# Substitutions in a nanobody directed at a DUF1905 protein

Target, a DUF1905 domain-containing protein from Sphingomonadales: METIRHTAPLWRWSGSSGGNWFFITIDGEAGEMLSATRLMRRLETGTVRGFGSMRVFARIGESRWSTSVFPQKEGGWLLPVKASIRCAEEIGEGDRVELALEF

Starting nanobody: EVQLVESGGGLVQPGRSLTLSCAASGFTNRILASGWYRQAPGKQRELVALIILSGTTYADSVKGRFTISRDNAKNSIYLQMNSLRPEDTALYYCAKVVYVETGNGDDFEDYWGQGTQVTVSS

Backbone model:
Amino acid sequence: METIRHTAPLWRWSGSSGGNWFFITIDGEAGEMLSATRLMRRLETGTVRGFGSMRVFARIGESRWSTSVFPQKEGGWLLPVKASIRCAEEIGEGDRVELALEF
Amino acid sequence: EVQLVESGGGLVQPGRSLTLSCAASGFTNRILASGWYRQAPGKQRELVALIILSGTTYADSVKGRFTISRDNAKNSIYLQMNSLRPEDTALYYCAKVVYVETGNGDDFEDYWGQGTQVTVSS
């Protein structure tokens, strides 16, 4: 089990299908730890999750929930942050958010 | 009913091109990612190309030869495969990941098509 801490802006993405997504990008040292862990697990187990995702346990403020992070082209990872977490923690687009991930 | 239907596979000579299509219907959940996987006999299924949000990612073995694209008006994704090699022979699957919110957390579900066979033989 690995644990990382990261601080980055919450950002919004709107698709042509009309929905909003909210993400935090996990890059830098934290992103590299996720990538290294995925590689180690692939070498040890031979298993590949859909689109290279990894399951994580996330923490923001007092909120804790399980979710997945998804790799990006540039070596970073996308953490989706659902509406109930954003409401509970009173965070919105542009806010810098301190988080922890366990994986 | 959710459906992913691939088409465009076939038998071709090395160096030729094919375009794969995947038509999607019946999705009610938000789609995070769409892409193509392939599986050759005796091998694990591998990612070929991925669209997530507006970004694209390719397997190293196909970079510069394959291009993924999306037509939202037709609910379709495509894979343009150029300069085909015998090593590209595989069953090609369309895939999507959708968001499913549960009372206890998030889940992301994978949906797969039936696959379309691409055979590159000299």

The target site is rich in aromatic residues, with W11, W13, W21, F23 and F70 on strands and F51 in a loop. Its polar residues include S66, T67, Q72, K73 and K82.

All structures and binding outcomes here come from computation, not measurement. Each variant is compared with the template, the best design so far. Numbering is sequential along each chain, and residues belong to the binder unless identified as the target's.

## R30T+F108Y

In CDR1, R30 hydrogen-bonds to the backbone of target N20 and touches target W21. In CDR3, F108 rests on target W21, S68, F70 and P80. With both substitutions, the complex is predicted to be less stable.

T30 loses the hydrogen bond, Y108 leaves target S68, and D106 releases target T67 and K82. The added hydroxyl may displace CDR3, although neither substitution is tested alone.

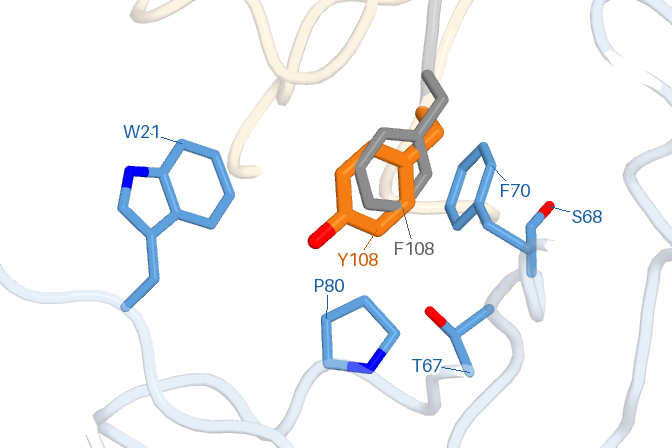
F108Y, with the old side chain gray, the new one orange, and target W21, T67, S68, F70 and P80 blue. The close-ups each come from a single predicted structure, whose polar contacts are dashed; the text counts only contacts that most of the models share.

## L32V+S54A

L32 in CDR1 contacts target W21, F23 and F70, while S54 in CDR2 grazes target W13. In this variant, the modelled interaction is weakened.

A54 meets target W13, but V32 loses target F23 and L53 loses target W11. Valine may be too short to span the aromatic cluster.

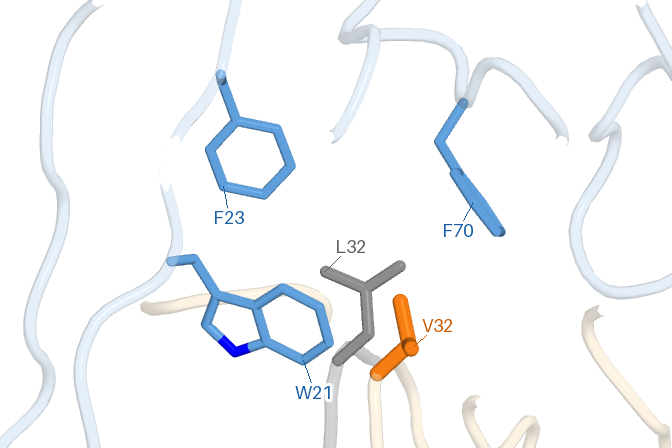
L32V beside target W21, F23 and F70.

## S54I+Y99I

S54 lies at the edge of target W13, and Y99 in CDR3 leans on target W21. The binder bearing both isoleucines is predicted to engage far less tightly than the template.

No reliable pose emerges. Losing an aromatic partner for the target's tryptophan is one possible cause.

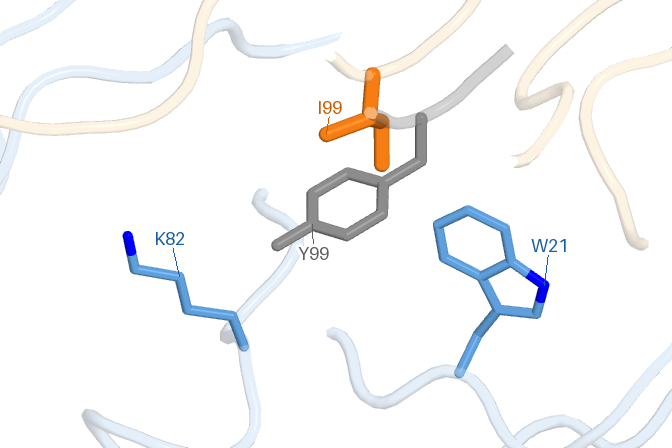
Y99I beside target W21 and K82.

## L32V+S34L

L32 sits against target W21, F23 and F70, and nearby S34 brushes target F51. With this pair, the binder is expected to bind worse.

Its placement is uncertain. Both variants containing L32V fall behind, which suggests that leucine's reach matters.

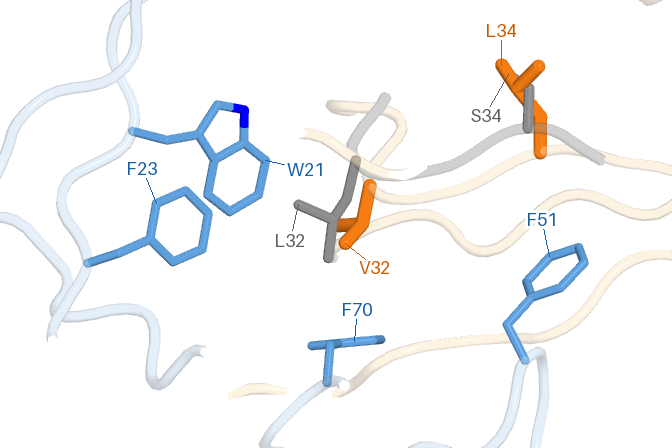
L32V+S34L beside target W21, F23, F51 and F70.

## L32W+F108M

L32 and F108 both contact target W21 and F70 from different loops. If the binder acquires these substitutions, the complex is predicted to be less stable.

The new contacts cannot be assigned confidently. Tryptophan may crowd the shared surface, and methionine lacks phenylalanine's flat face.

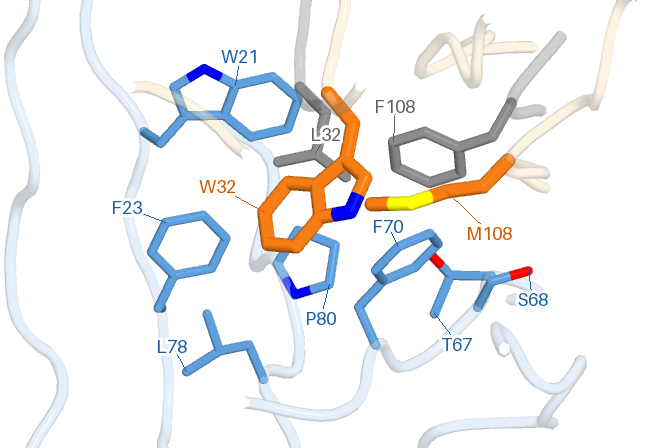
L32W+F108M among target W21, F23, F70 and P80.

## A95W+D106Q

In CDR3, A95 touches target F51, while D106 hydrogen-bonds to target T67 and forms a salt bridge with target K82. The computed interaction is greatly weakened in this variant.

There is no dependable structure to inspect. Either tryptophan's bulk or the loss of aspartate's charge could be responsible.

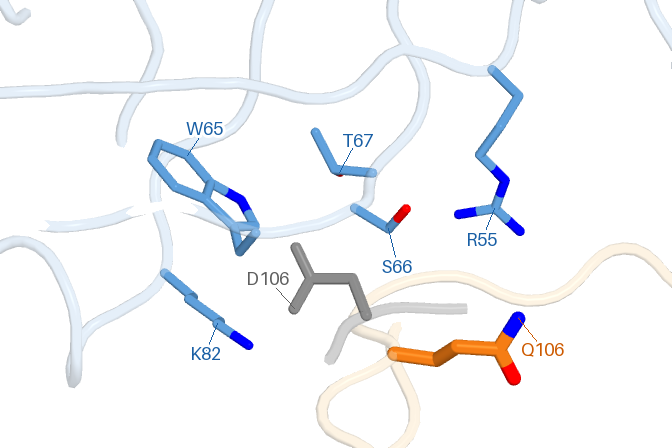
D106Q beside target S66, T67 and K82.

## A33V+S54W

A33 in CDR1 contacts target F51, and S54 scarcely reaches target W13. This variant is predicted to engage about as tightly as the template, which is retained.

V33 keeps its contact, and W54 covers target W11, W13, F23 and L78. L53 trades target W11 for target W21, so the large ring may partly redistribute existing packing.

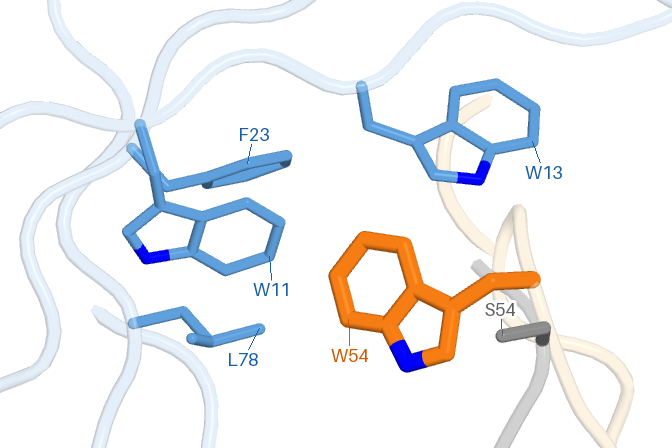
S54W among target W11, W13, F23 and L78.

## L53P+D107Y

L53 in CDR2 nestles among target W11, W13, F23 and L78, while D107 in CDR3 forms a salt bridge with target R55. The binder ends up with better predicted binding, and this variant becomes the template.

P53 keeps leucine's partners, and Y107 lies against target R55. The pose shifts: I52 and S54 reach target Q72 and T57 meets target K73, while A33, Y37 and L47 give up interactions with target F51. Proline may stiffen CDR2 while offering its ring to the aromatics, but its contribution cannot be separated from tyrosine's.

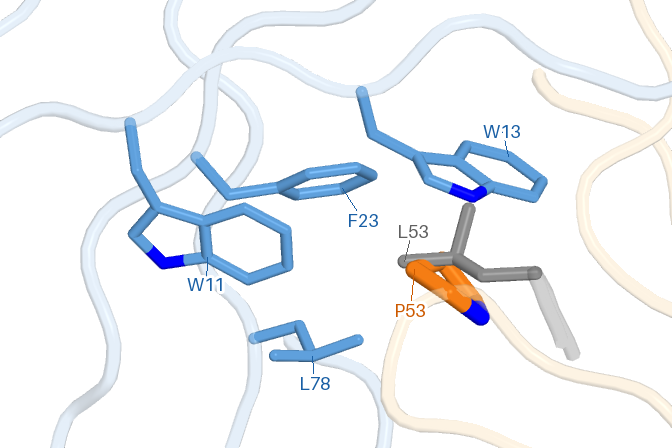
L53P among target W11, W13, F23 and L78.

## R30S+S54T

R30 contacts target N20 and W21, and S54 now hydrogen-bonds to target Q72. With these substitutions, the modelled complex is about as stable as before, and the template stands.

T54 keeps its hydrogen bond and takes over target W11 from P53. S30 only grazes target W21, so arginine's contacts appear either dispensable or compensated.

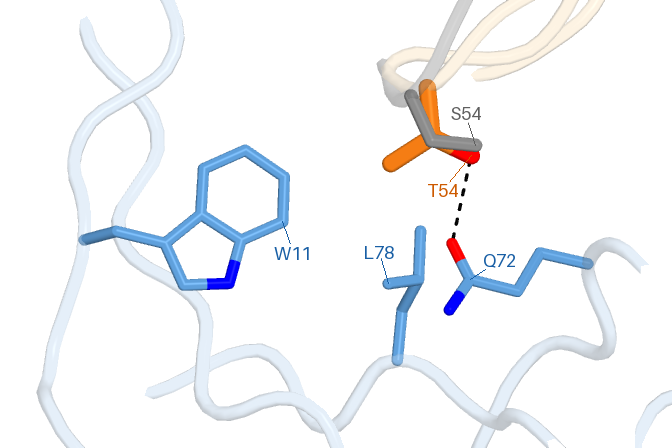
S54T beside target W11, Q72 and L78.

## S54T+A95I

S54 bonds to target Q72, and A95 touches target F51. The predicted interaction is roughly preserved, and the pair is not adopted.

T54 adds packing against target W11 and Q72, whereas I95 makes no lasting contact. A gain and a loss may cancel.

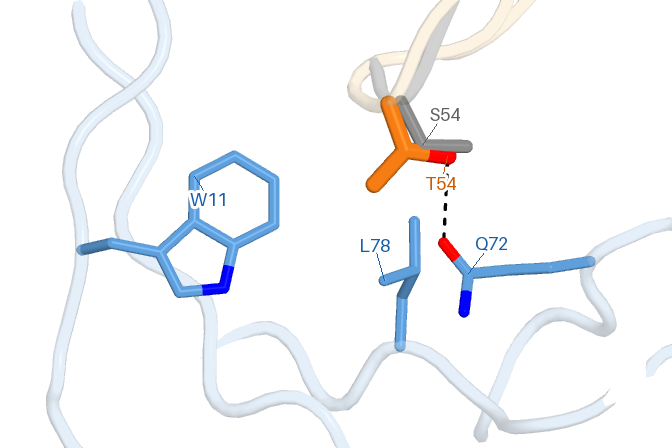
S54T with target W11, Q72 and L78.

## A59T+F108G

A59 in CDR2 brushes target K73, while F108 now covers target S53, S68, V69, F70 and P80. This binder is expected to engage far less tightly than the template.

No convincing pose is found. Glycine removes a broadly packed ring and loosens the backbone, making it the likelier cause.

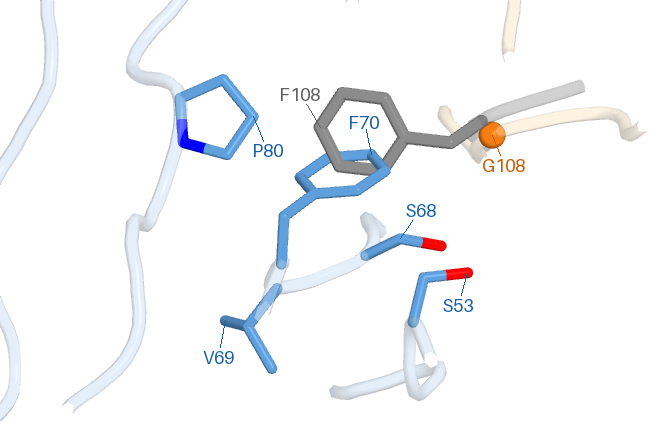
F108G beside target S53, S68, V69, F70 and P80.

## E101D+D110E

In CDR3, E101 rests against target K82, while D110 bonds to the backbone of target G50 and touches target F51. Predicted binding ends up better, and both substitutions enter the template.

D101 forms a salt bridge with target K82. E110 lies along target G50 and F51, bonding to the latter's backbone, and D106 regains its hydrogen bond to target T67. Charge is unchanged, so the benefit probably comes from side-chain lengths that position the carboxylates better.

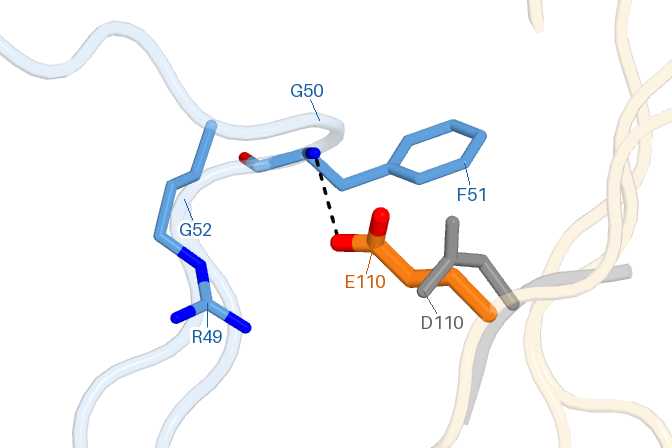
D110E beside target R49, G50, F51 and G52.

## R30W+D106H

R30 contacts target N20 and W21. D106 pairs backbone to backbone with target S66 and also holds target T67 and K82. Given these substitutions, the complex is predicted to be far less stable.

The pose is unresolved. Histidine cannot supply a negative charge for the target's lysine, though the bulky W30 may also interfere.

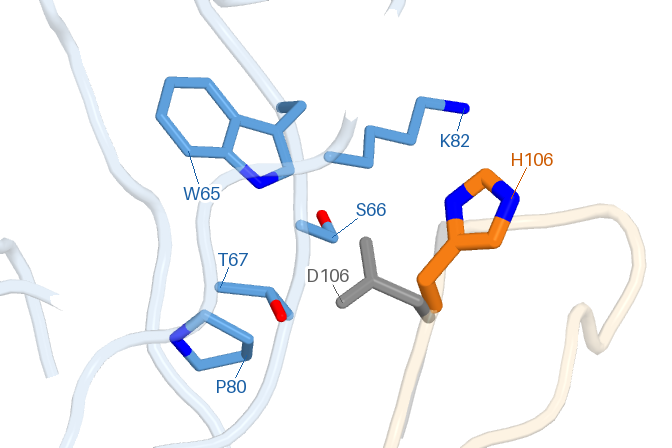
D106H beside target S66, T67 and K82.

## Y58D+G105S

Y58 in CDR2 bonds through its backbone to target K73, and G105 in CDR3 skims target S66. The computed interaction is about the same, leaving the template unchanged.

D58 loses that bond and Y107 leaves target R55, but K63 no longer sits close to the like-charged target K73. These effects may offset each other, while S105 stays peripheral.

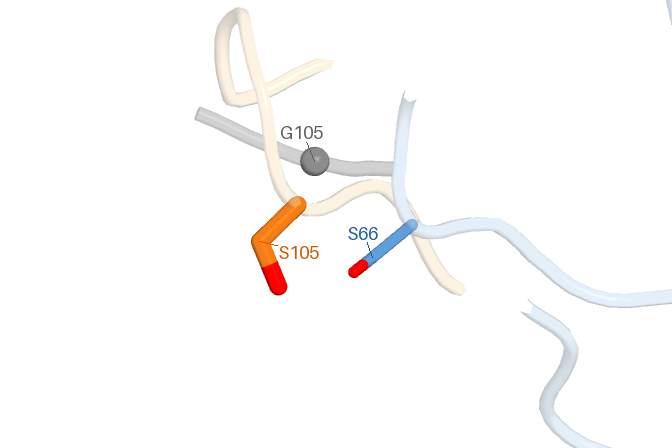
G105S beside target S66.

## I31P+E110F

I31 in CDR1 lightly touches target W13, S16 and W21, while E110 holds target G50 and F51. The binder bearing this pair is predicted to engage far less tightly.

Its contacts are uncertain. Phenylalanine's side chain cannot replace glutamate's hydrogen bond, and proline may distort CDR1.

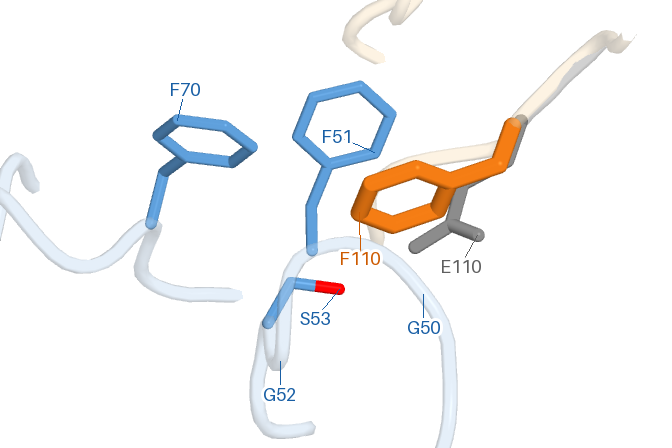
E110F, laid onto the template's pose, beside target G50, F51 and F70.

## D106N+Y107D

D106 engages target S66, T67 and K82, and Y107 leans on target R55. With these substitutions, expected binding ends up far worse.

No trustworthy pose results. Asparagine keeps aspartate's shape, which points to a need for charge at 106, but the reversion at 107 may contribute.

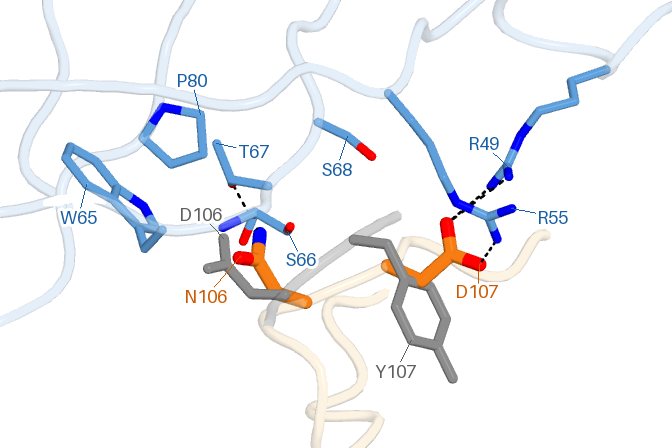
D106N+Y107D beside target R55, S66 and T67.

## G105E+D106F

G105 makes only glancing contact with target S66, next to the bonds from D106 to target S66, T67 and K82. If both are replaced, the modelled complex is far less stable.

The binder cannot be placed confidently. An acid one position away apparently fails to stand in for D106, and losing glycine may also strain the loop.

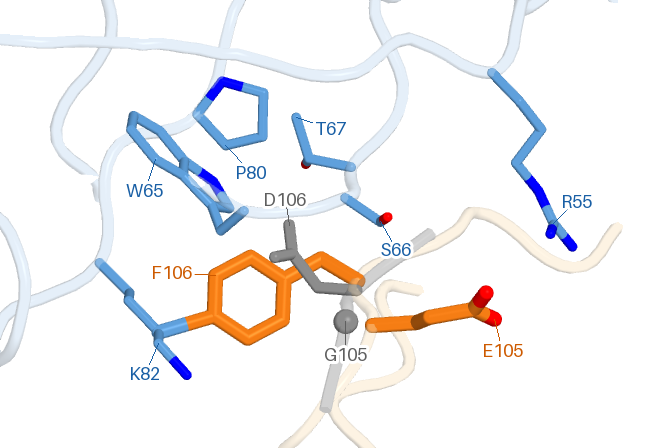
G105E+D106F beside target S66, T67 and K82.

## N104S+E110M

N104 in CDR3 grazes target S66, while E110 contacts target G50 and bonds to the backbone of target F51. In this variant, the predicted interaction is greatly weakened.

S104 remains marginal. M110 retains only target G50, and framework Y37 also loses target F51. Despite new contacts elsewhere, methionine seems a poor replacement for a hydrogen-bonding side chain.

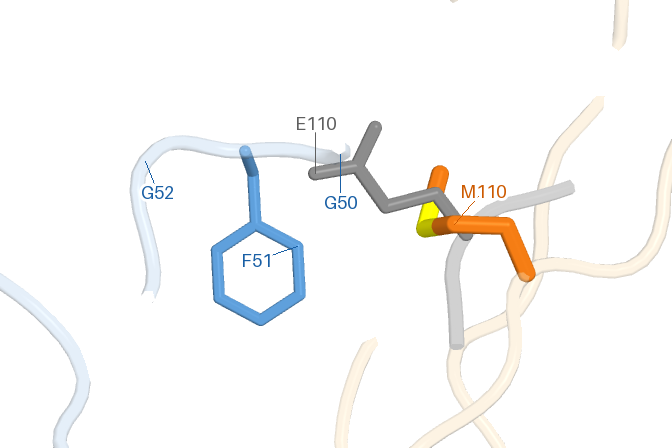
E110M beside target G50, F51 and G52.

## S54T+T57D

In CDR2, S54 bonds to target Q72, and T57 touches target K73. This binder is predicted to engage more tightly than the template and replaces it.

T54 adds packing against target W11 and Q72. D57 bonds to the backbone of target K73, while Y58 loses its bond to that residue. Earlier pairs containing S54T are neutral, so an acid near this lysine plausibly makes the difference, although T57D is never tested alone.

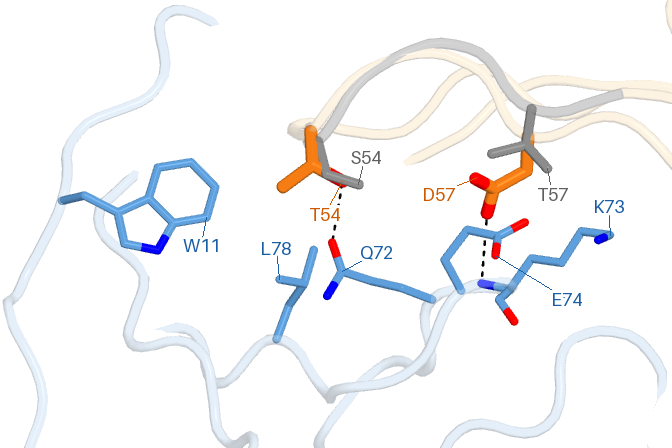
S54T+T57D beside target W11, Q72, K73 and E74.

## The resulting design

The best design carries L53P+S54T+T57D+E101D+D107Y+D110E. Its interface is modelled confidently, and it is predicted to bind far better than the starting nanobody.

Final sequence: EVQLVESGGGLVQPGRSLTLSCAASGFTNRILASGWYRQAPGKQRELVALIIPTGTDYADSVKGRFTISRDNAKNSIYLQMNSLRPEDTALYYCAKVVYVDTGNGDYFEEYWGQGTQVTVSS

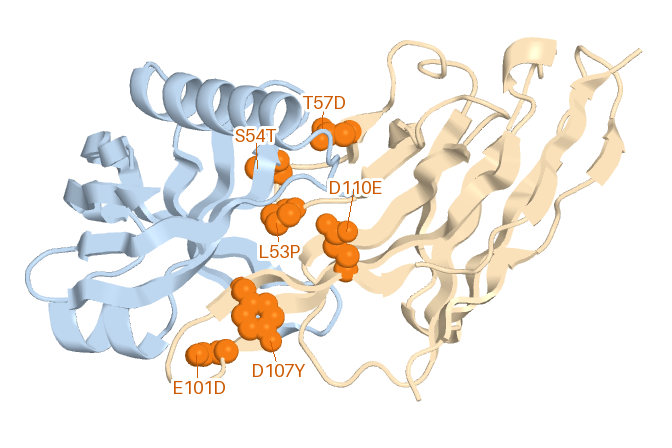
The final complex, with the target pale blue, the binder pale orange and the substituted side chains as orange spheres.

The predictions favor well-fitted hydrophobic side chains on the target's aromatic strands: leucine at 32, aromatic rings at 99 and 108, and proline at 53, adopted together with tyrosine at 107. Y37, L50, A95, V97 and W112 surround target F51.

Around this core, they favor precisely placed polar groups. These are aspartates at 101 and 106 for target K82, glutamate at 110 for the backbone of target F51, threonine at 54 for target Q72, and aspartate at 57 for target K73.

Because the substitutions come in pairs, recurring patterns are the safest guide. The predictions argue most strongly against replacing D106 or F108, shortening L32, or making position 110 hydrophobic. Extra bulk at 54 brings more contact with no evident gain in predicted binding.